# A minibinder for a Kineosporia WXG100 protein

The binder covered a long, mostly helical surface, where nonpolar side chains lay among lysines and small polar residues. That surface belonged to a WXG100 family type VII secretion target from Kineosporia.

Target sequence: MSDMKVVYDDVQTVATKLRQTATDTVPKLSLIQNAVNGLLADGGGLWLMQSSPVLNDKYQAFNTSVTQAVNSIPSWANQFENIVAQLRDMDAQIVDAAKASG

Starting binder sequence: SDAKKANKIAKDDLTNGISLMKKALKPLGGSESSSVSDEDDFSKLTPIQGANKMEKVLKEGTELTKEILDMAN

Folding the sequences together gives this model.
């Protein structure tokens, strides 16, 4: 029972930090994307390399995946909070004397 | 150089976030699966599945990004 309360407090702290992480990371990803796109574009600093189109494709796949992941962080934070709410509701129902007979 | 700094900070921040997610999910019965989901839509993944996939993406992608930026120097 006491372990459940500690878990609840930790989840709230994690959810807050995850939301802050998402907010802080988005502009950094944009800055990186602009720099890489500039280097790999036609006429960029790396254009003369035969590998620039391959590197661009790989970077775009990475950027898509990480952007989707970062954009999903608020949903994961909500899921953490929902899990805690469900556990609190279930714990309360177990304590309810009417459910002790079931 | 600003991009290199941003890449390192983003890697560190997201790695820390992944660690916090895994730490919080372990007591809640989260799975410590080593397999990474094939699902590309992170919003459809459970928090632990998303953390594992993001960890793989970050490891591979931040190394690629660093190599690209190093080539410019």
């Amino acid at each position: 029972m006491s372990d459940m309360k500690v878990v609840y407090d930790d989840v709230q702290t994690v959810a807050t930090k995850l939301r802050q992480t998402a907010t802080d990371t988005v502009p950094k990803l944009s800055l990186i994307q602009n720099a890489v796109n500039g280097l790999l574009a036609d006429g960029g600093g790396l254009w003369l390399m035969q590998s620039s189109p391959v590197l661009n494709d790989k970077y775009q796949a990475f950027n898509t995946s990480v952007t989707q992941a970062v954009n999903s962080i608020p949903s994961w934070a909500n899921q953490f909070e929902n899990i805690v709410a469900q556990l609190r509701d279930m714990d309360a129902q177990i304590v309810d004397a009417a459910k002790a007979s079931g | 150089s600003d991009a290199k700094k941003a890449n390192k900070i983003a890697k560190d921040d997201l790695t820390n976030g992944i660690s916090l997610m895994k730490k919080a999910l372990k007591p809640l019965g989260g799975s410590e699966s080593s397999s990474v989901s094939d699902e590309d839509d992170f919003s459809k993944l459970t928090p632990i599945q998303g953390a594992n996939k993001m960890e793989k993406v970050l490891k591979e992608g931040t190394e690629l990004t660093k190599e690209i930026l190093d080539m410019a120097n």

The binder's first helix ran from target Ile32 to Val7, its connecting loop lay near target Gln68 and Trp76, and its second helix ran from target Phe80 past Tyr59 to Leu39. All structures and effects here were computed, and none was confirmed by experiment.

## Round 1: Asparagine in place of Leu25

What asparagine in place of Leu25 did, basically, was boost predicted binding greatly, and it was carried forward. On the first helix, the leucine had rested against target Phe80, which the asparagine only grazed. Binder Ala24 and Leu28 now met that ring, and Leu28 also reached target Val11, while binder Met54 and Val57 lost some contacts. Removing the leucine may have let its neighbours settle closer.

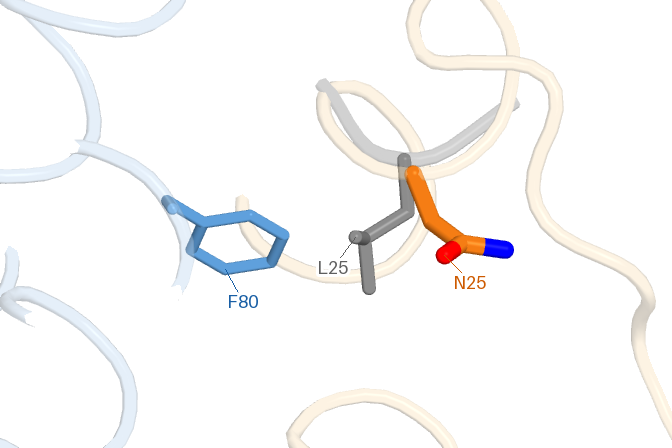
Asparagine (orange) in place of binder Leu25 (gray), with target Phe80 (blue). In every panel, a dashed line is a polar contact in that particular model; only those that persist from model to model count as bonds in the text.

## Round 2: Arginine in place of Ala24, lysine in place of Leu45, isoleucine in place of Val57

Carrying these mutations, the binder was predicted to attach far less firmly than the best design so far. Binder Arg24 formed a salt bridge with target Asp10 but gave up the alanine's contacts with Val11 and Phe80. In the loop, Lys45 lost the backbone hydrogen bond to target Trp76, while binder Ile57 kept the valine's partners. The salt bridge apparently could not offset the losses.

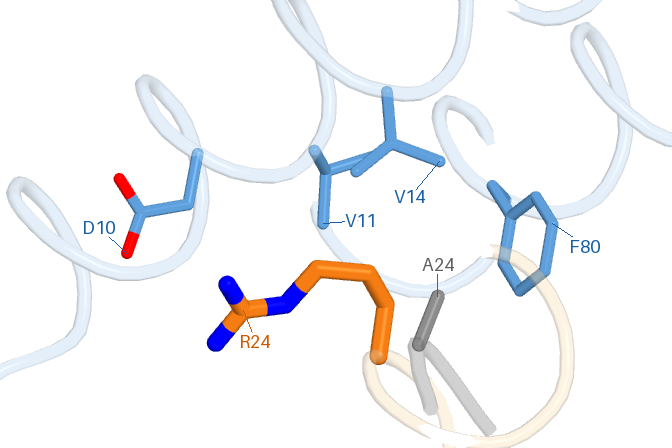
Arginine in place of binder Ala24, with target Asp10, Val11, Val14 and Phe80.

## Round 3: Valine in place of Ala6, isoleucine in place of Gly50

The predicted call on this pair was sharply reduced binding. Binder Ala6 had sat against target Lys28 and Ile32, and Gly50, on the second helix, had skimmed target Trp76. The variant could not be placed reliably, so its contacts were unknown. Either branched side chain may have crowded a close approach between helices.

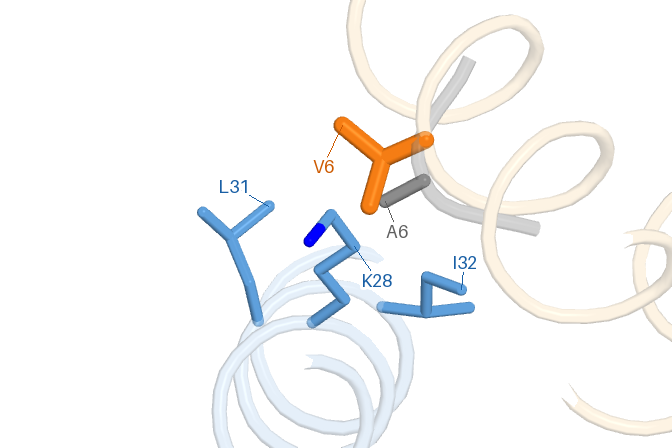
Valine in place of binder Ala6, with target Lys28, Leu31 and Ile32.

## Round 4: Phenylalanine in place of Asp40

With phenylalanine in place of Asp40, the modelled binder performed much like the best design so far, which was retained. Both side chains at this loop position only brushed target Gln68, although binder Val57 regained target Val66. The ring presumably found too little surface to bury itself against.

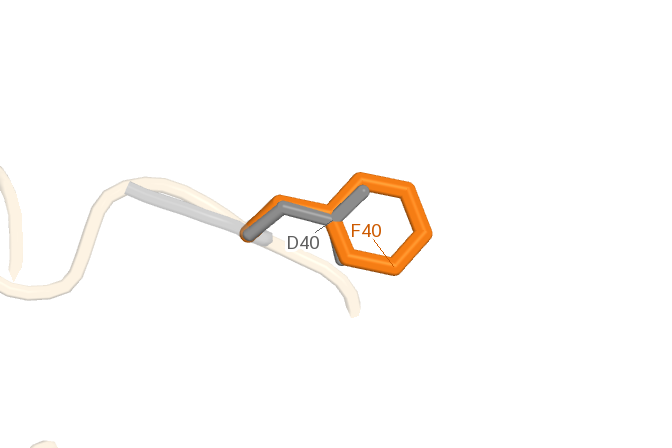
Phenylalanine in place of binder Asp40, with no target residue near enough to draw.

## Round 5: Valine in place of Phe42 and of Leu45, isoleucine in place of Met71

Here is what these mutations did: they lowered predicted affinity steeply and left no dependable binding arrangement. Binder Phe42 had covered target Ser65, Gln68, Ala69 and Trp76, a spread that valine would probably struggle to span. However, binder Leu45 had hydrogen-bonded through its backbone to target Trp76, and binder Met71 had met target Leu46, Met49 and Leu55, so any of the three could have been responsible.

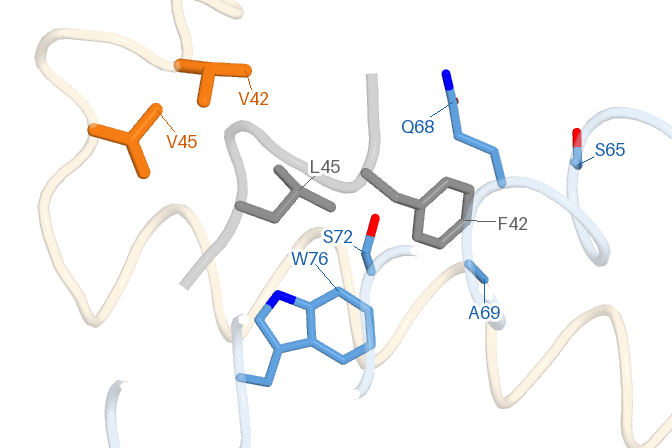
Valines in place of binder Phe42 and Leu45, overlaid on the earlier pose, with target Ser65, Gln68, Ala69 and Trp76.

## Round 6: Lysine in place of Asp2, alanine in place of Gly17

What this pair did was improve predicted binding, and both mutations were carried forward. Binder Lys2 leaned on target Leu31, which the shorter aspartate had hardly reached. Binder Ala17 lightly touched target Leu18 and Thr21, and binder Val57 picked up target Val66. Lysine's hydrocarbon stem may have added packing, or alanine may have steadied the first helix; neither was tried alone.

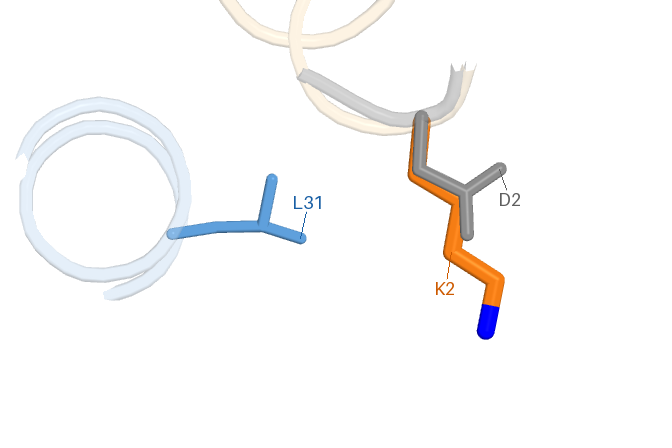
Lysine in place of binder Asp2, with target Leu31.

## Round 7: Leucine in place of Thr46, methionine in place of Thr62, phenylalanine in place of Thr65

Carrying these mutations, the binder was expected to hold on much less firmly. Binder Leu46 stayed peripheral, and Met62 lost the threonine's faint touch on target Phe62. On the second helix, Phe65 kept target Tyr59 and added Ile32 and Val36, but binder Ile68 lost target Val36 and Leu55. The new ring may have gained its contacts at a neighbour's expense.

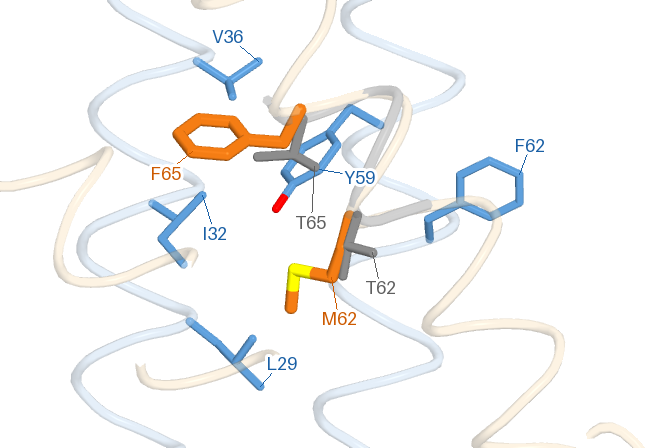
Phenylalanine in place of binder Thr65 and methionine in place of Thr62, with target Ile32, Val36, Tyr59 and Phe62.

## Round 8: Glutamate in place of Ile9

For glutamate in place of Ile9, the prediction was essentially unchanged binding, so isoleucine stayed. This first-helix glutamate still lay against target Lys28 and formed a salt bridge with it, as did binder Asp13. Contacts with target Leu31 and Val36 slipped elsewhere. Exposed charges pair well with water too, which may explain why the bridges brought no net benefit.

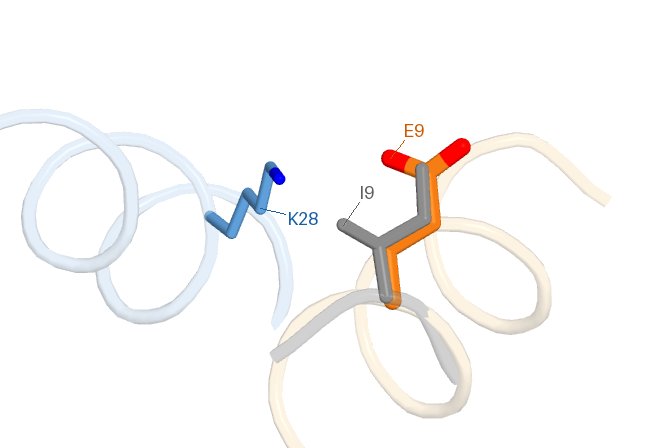
Glutamate in place of binder Ile9, with target Lys28.

## Round 9: Aspartate in place of Ala10, tyrosine in place of Asp13, methionine in place of Thr65

In the prediction, this variant fell far short of the best design so far and had no trustworthy placement. Binder Ala10 had lain lightly by target Thr25 and Lys28, binder Asp13 by target Thr21, and binder Thr65 more closely against target Tyr59. Aspartate may have unsettled the first helix, but the contacts did not identify a cause.

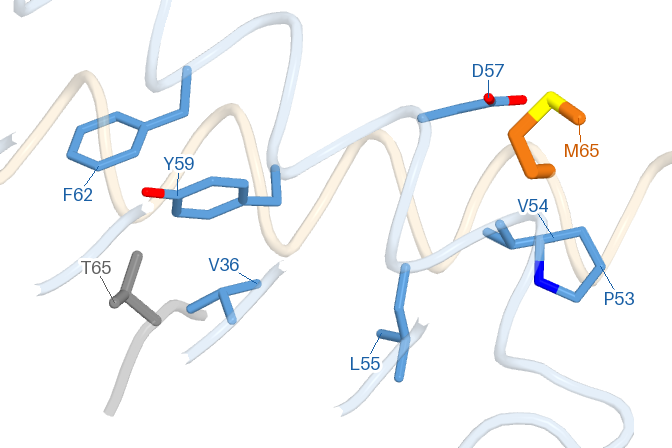
Methionine in place of binder Thr65, overlaid on the earlier pose, with target Val36, Leu55, Tyr59 and Phe62.

## Round 10: Tryptophan in place of Thr62, tyrosine in place of Ile68

These mutations kept computed affinity about the same and were not adopted. On the second helix, Trp62 settled against target Phe62, while binder Tyr68 kept target Val36 and traded Leu55 for Leu40, Leu46, Ser51 and Tyr59. Binder Lys2 and Met71 lost some packing. The region evidently had room for these rings, though wider contact brought no overall gain.

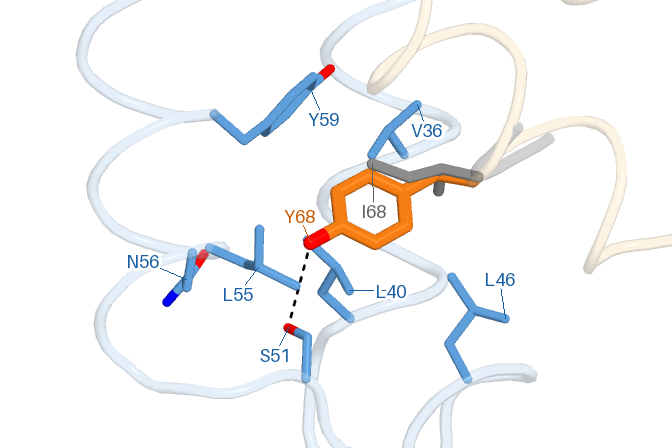
Tyrosine in place of binder Ile68, with target Val36, Leu40, Leu46, Leu55 and Tyr59.

## Round 11: Aspartate in place of Leu69

What aspartate in place of Leu69 did was cut predicted binding severely. The leucine, near the end of the second helix, had rested on target Val36, and without it no convincing complex emerged. A charge beside this nonpolar patch would probably shed water without gaining a partner, and aspartate also favors helices less than leucine does.

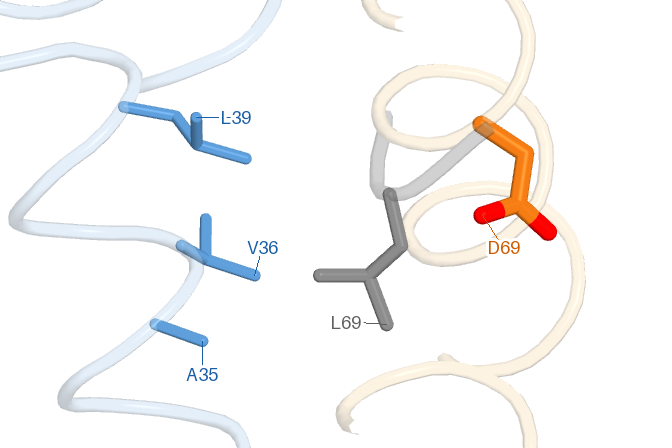
Aspartate in place of binder Leu69, overlaid on the earlier pose, with target Ala35, Val36 and Leu39.

## Round 12: Phenylalanine in place of Leu14

Carrying phenylalanine in place of Leu14, the binder was predicted to attach far less firmly. The ring, midway along the first helix, kept target Thr25 and Val70 and added Leu29 and Val66. Meanwhile binder Val57 lost target Val66, and binder Thr65 lost target Tyr59. The extra bulk may have wedged the second helix away.

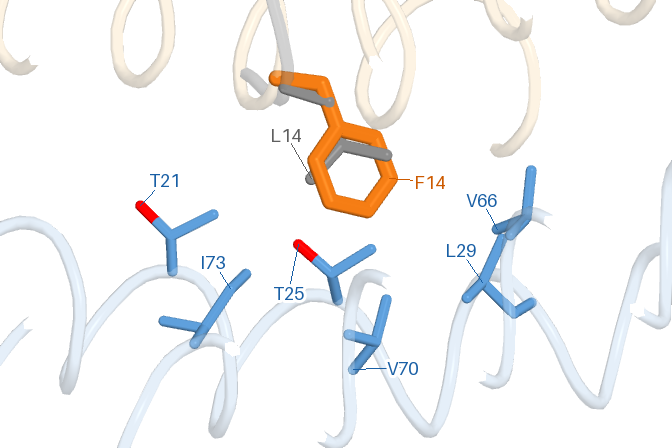
Phenylalanine in place of binder Leu14, with target Thr25, Leu29, Val66 and Val70.

## Round 13: Isoleucine in place of Ala24, lysine in place of Leu28, glutamate in place of Leu64

The predicted call here was much weaker binding. Binder Ile24 kept the alanine's partners, but binder Lys28 abandoned target Val11, Phe80 and Ile83. Binder Glu64 exchanged packing against target Lys58 and Tyr59 for a salt bridge to that lysine. Losing nonpolar contact on both helices was a plausible cause, though no mutation was isolated.

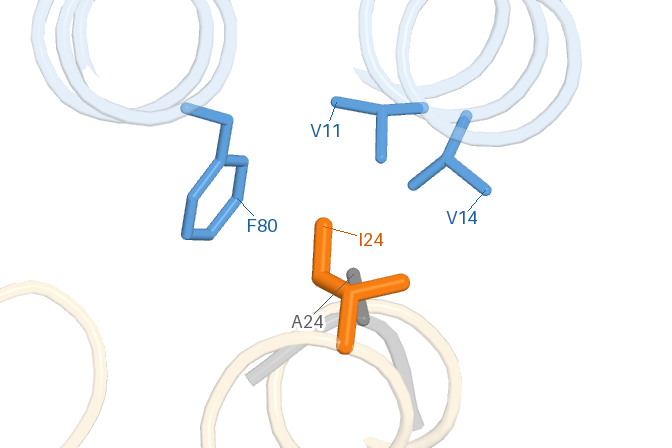
Isoleucine in place of binder Ala24, with target Val11, Val14 and Phe80.

## Round 14: Valine in place of Leu28, tryptophan in place of Phe42, tyrosine in place of Thr62

As modelled, this variant outperformed the best design so far, and all three mutations were kept. Binder Val28 preserved the leucine's contacts, and Tyr62 only grazed target Phe62, as threonine had. In the loop, Trp42 retained the phenylalanine's partners and added a hydrogen bond to target Gln68, while binder Ser43 lost a backbone bond to target Ser72. Tryptophan's combination of a broad ring and a hydrogen-bond donor may have helped, but the gain belonged to the set.

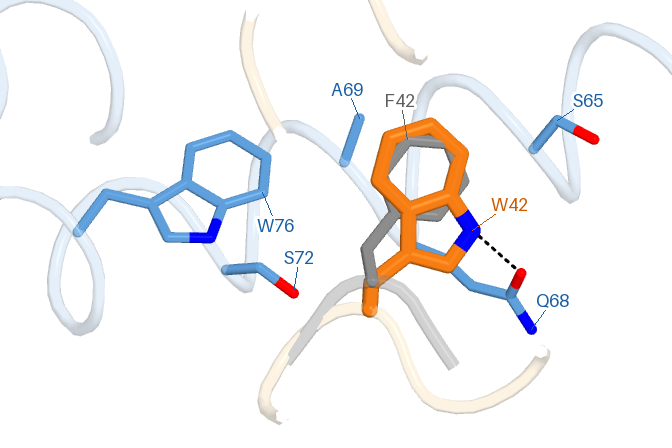
Tryptophan in place of binder Phe42, with target Ser65, Gln68, Ala69, Ser72 and Trp76.

## Round 15: Arginine in place of Leu45, alanine in place of Leu69

Here is what this pair did: it lowered predicted affinity greatly and left the binder's position uncertain. The backbone of binder Leu45 had hydrogen-bonded to target Trp76 and Gln79, and binder Leu69 had covered target Val36. Arginine may have reshaped the loop, or alanine may have been too short to reach the valine.

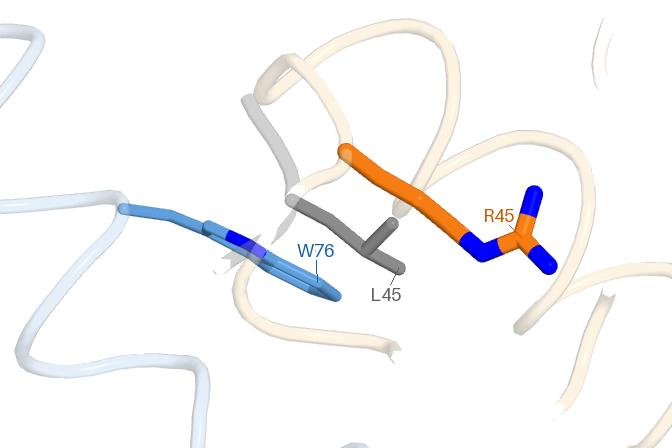
Arginine in place of binder Leu45, with target Trp76.

## Round 16: Methionine in place of Ala6, tyrosine in place of Leu20, lysine in place of Val57

What these mutations did, basically, was reduce predicted binding by a wide margin. Binder Met6 added target Leu31 to the alanine's contacts, and binder Tyr20 kept target Val14 and Lys17. Binder Lys57 held target Ser65 but lost Phe62 and Val66. A charge facing those nonpolar residues was a likely liability, although added bulk on the first helix could also have mattered.

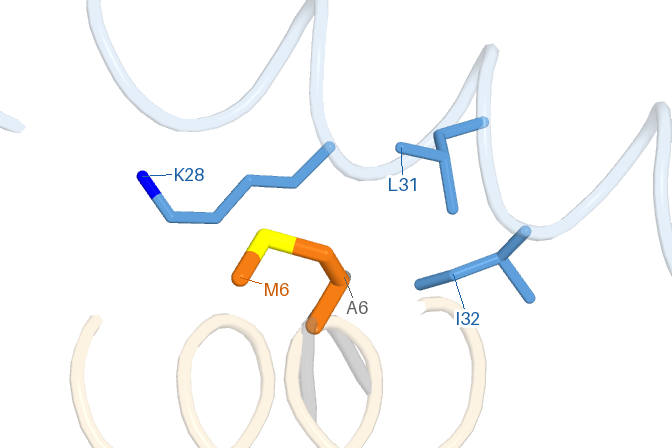
Methionine in place of binder Ala6, with target Lys28, Leu31 and Ile32.

## The resulting design

The best design overall came from round 14, with predicted binding far better than the start's. It carried Lys2, Ala17, Asn25, Val28, Trp42 and Tyr62.

Final binder sequence: SKAKKANKIAKDDLTNAISLMKKANKPVGGSESSSVSDEDDWSKLTPIQGANKMEKVLKEGYELTKEILDMAN

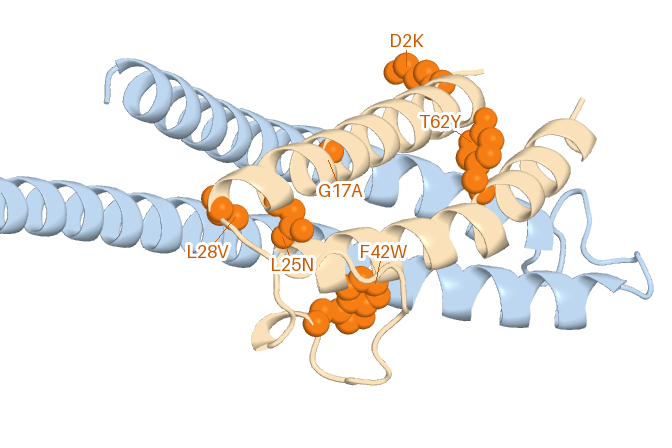
The final complex, with the target pale blue, the binder pale orange and side chains differing from the start as orange spheres.

## What this target wanted from a binder

On the binder's first helix, the predictions favored nonpolar side chains of fitting size: leucine over phenylalanine at position 14, Met21 against target Leu18, Trp76 and Phe80, and binder Ala24 and Val28 around target Val11 and Phe80. Asparagine in place of binder Leu25 was the only gain traced to a single mutation.

In the loop, they favored an aromatic residue at position 42 and leucine at 45. On the second helix, binder Val57, Leu64, Thr65, Ile68, Leu69 and Met71 carried a largely nonpolar interface, with rings tolerated at positions 62 and 68.

The clearest things to avoid were aspartate at binder position 69 and phenylalanine at 14. Larger residues at 6, 24 and 65, and charges at 28, 45, 57 and 64, also fared poorly, but only in combinations. New salt bridges and extra contacts did not reliably improve predicted binding when existing packing was lost.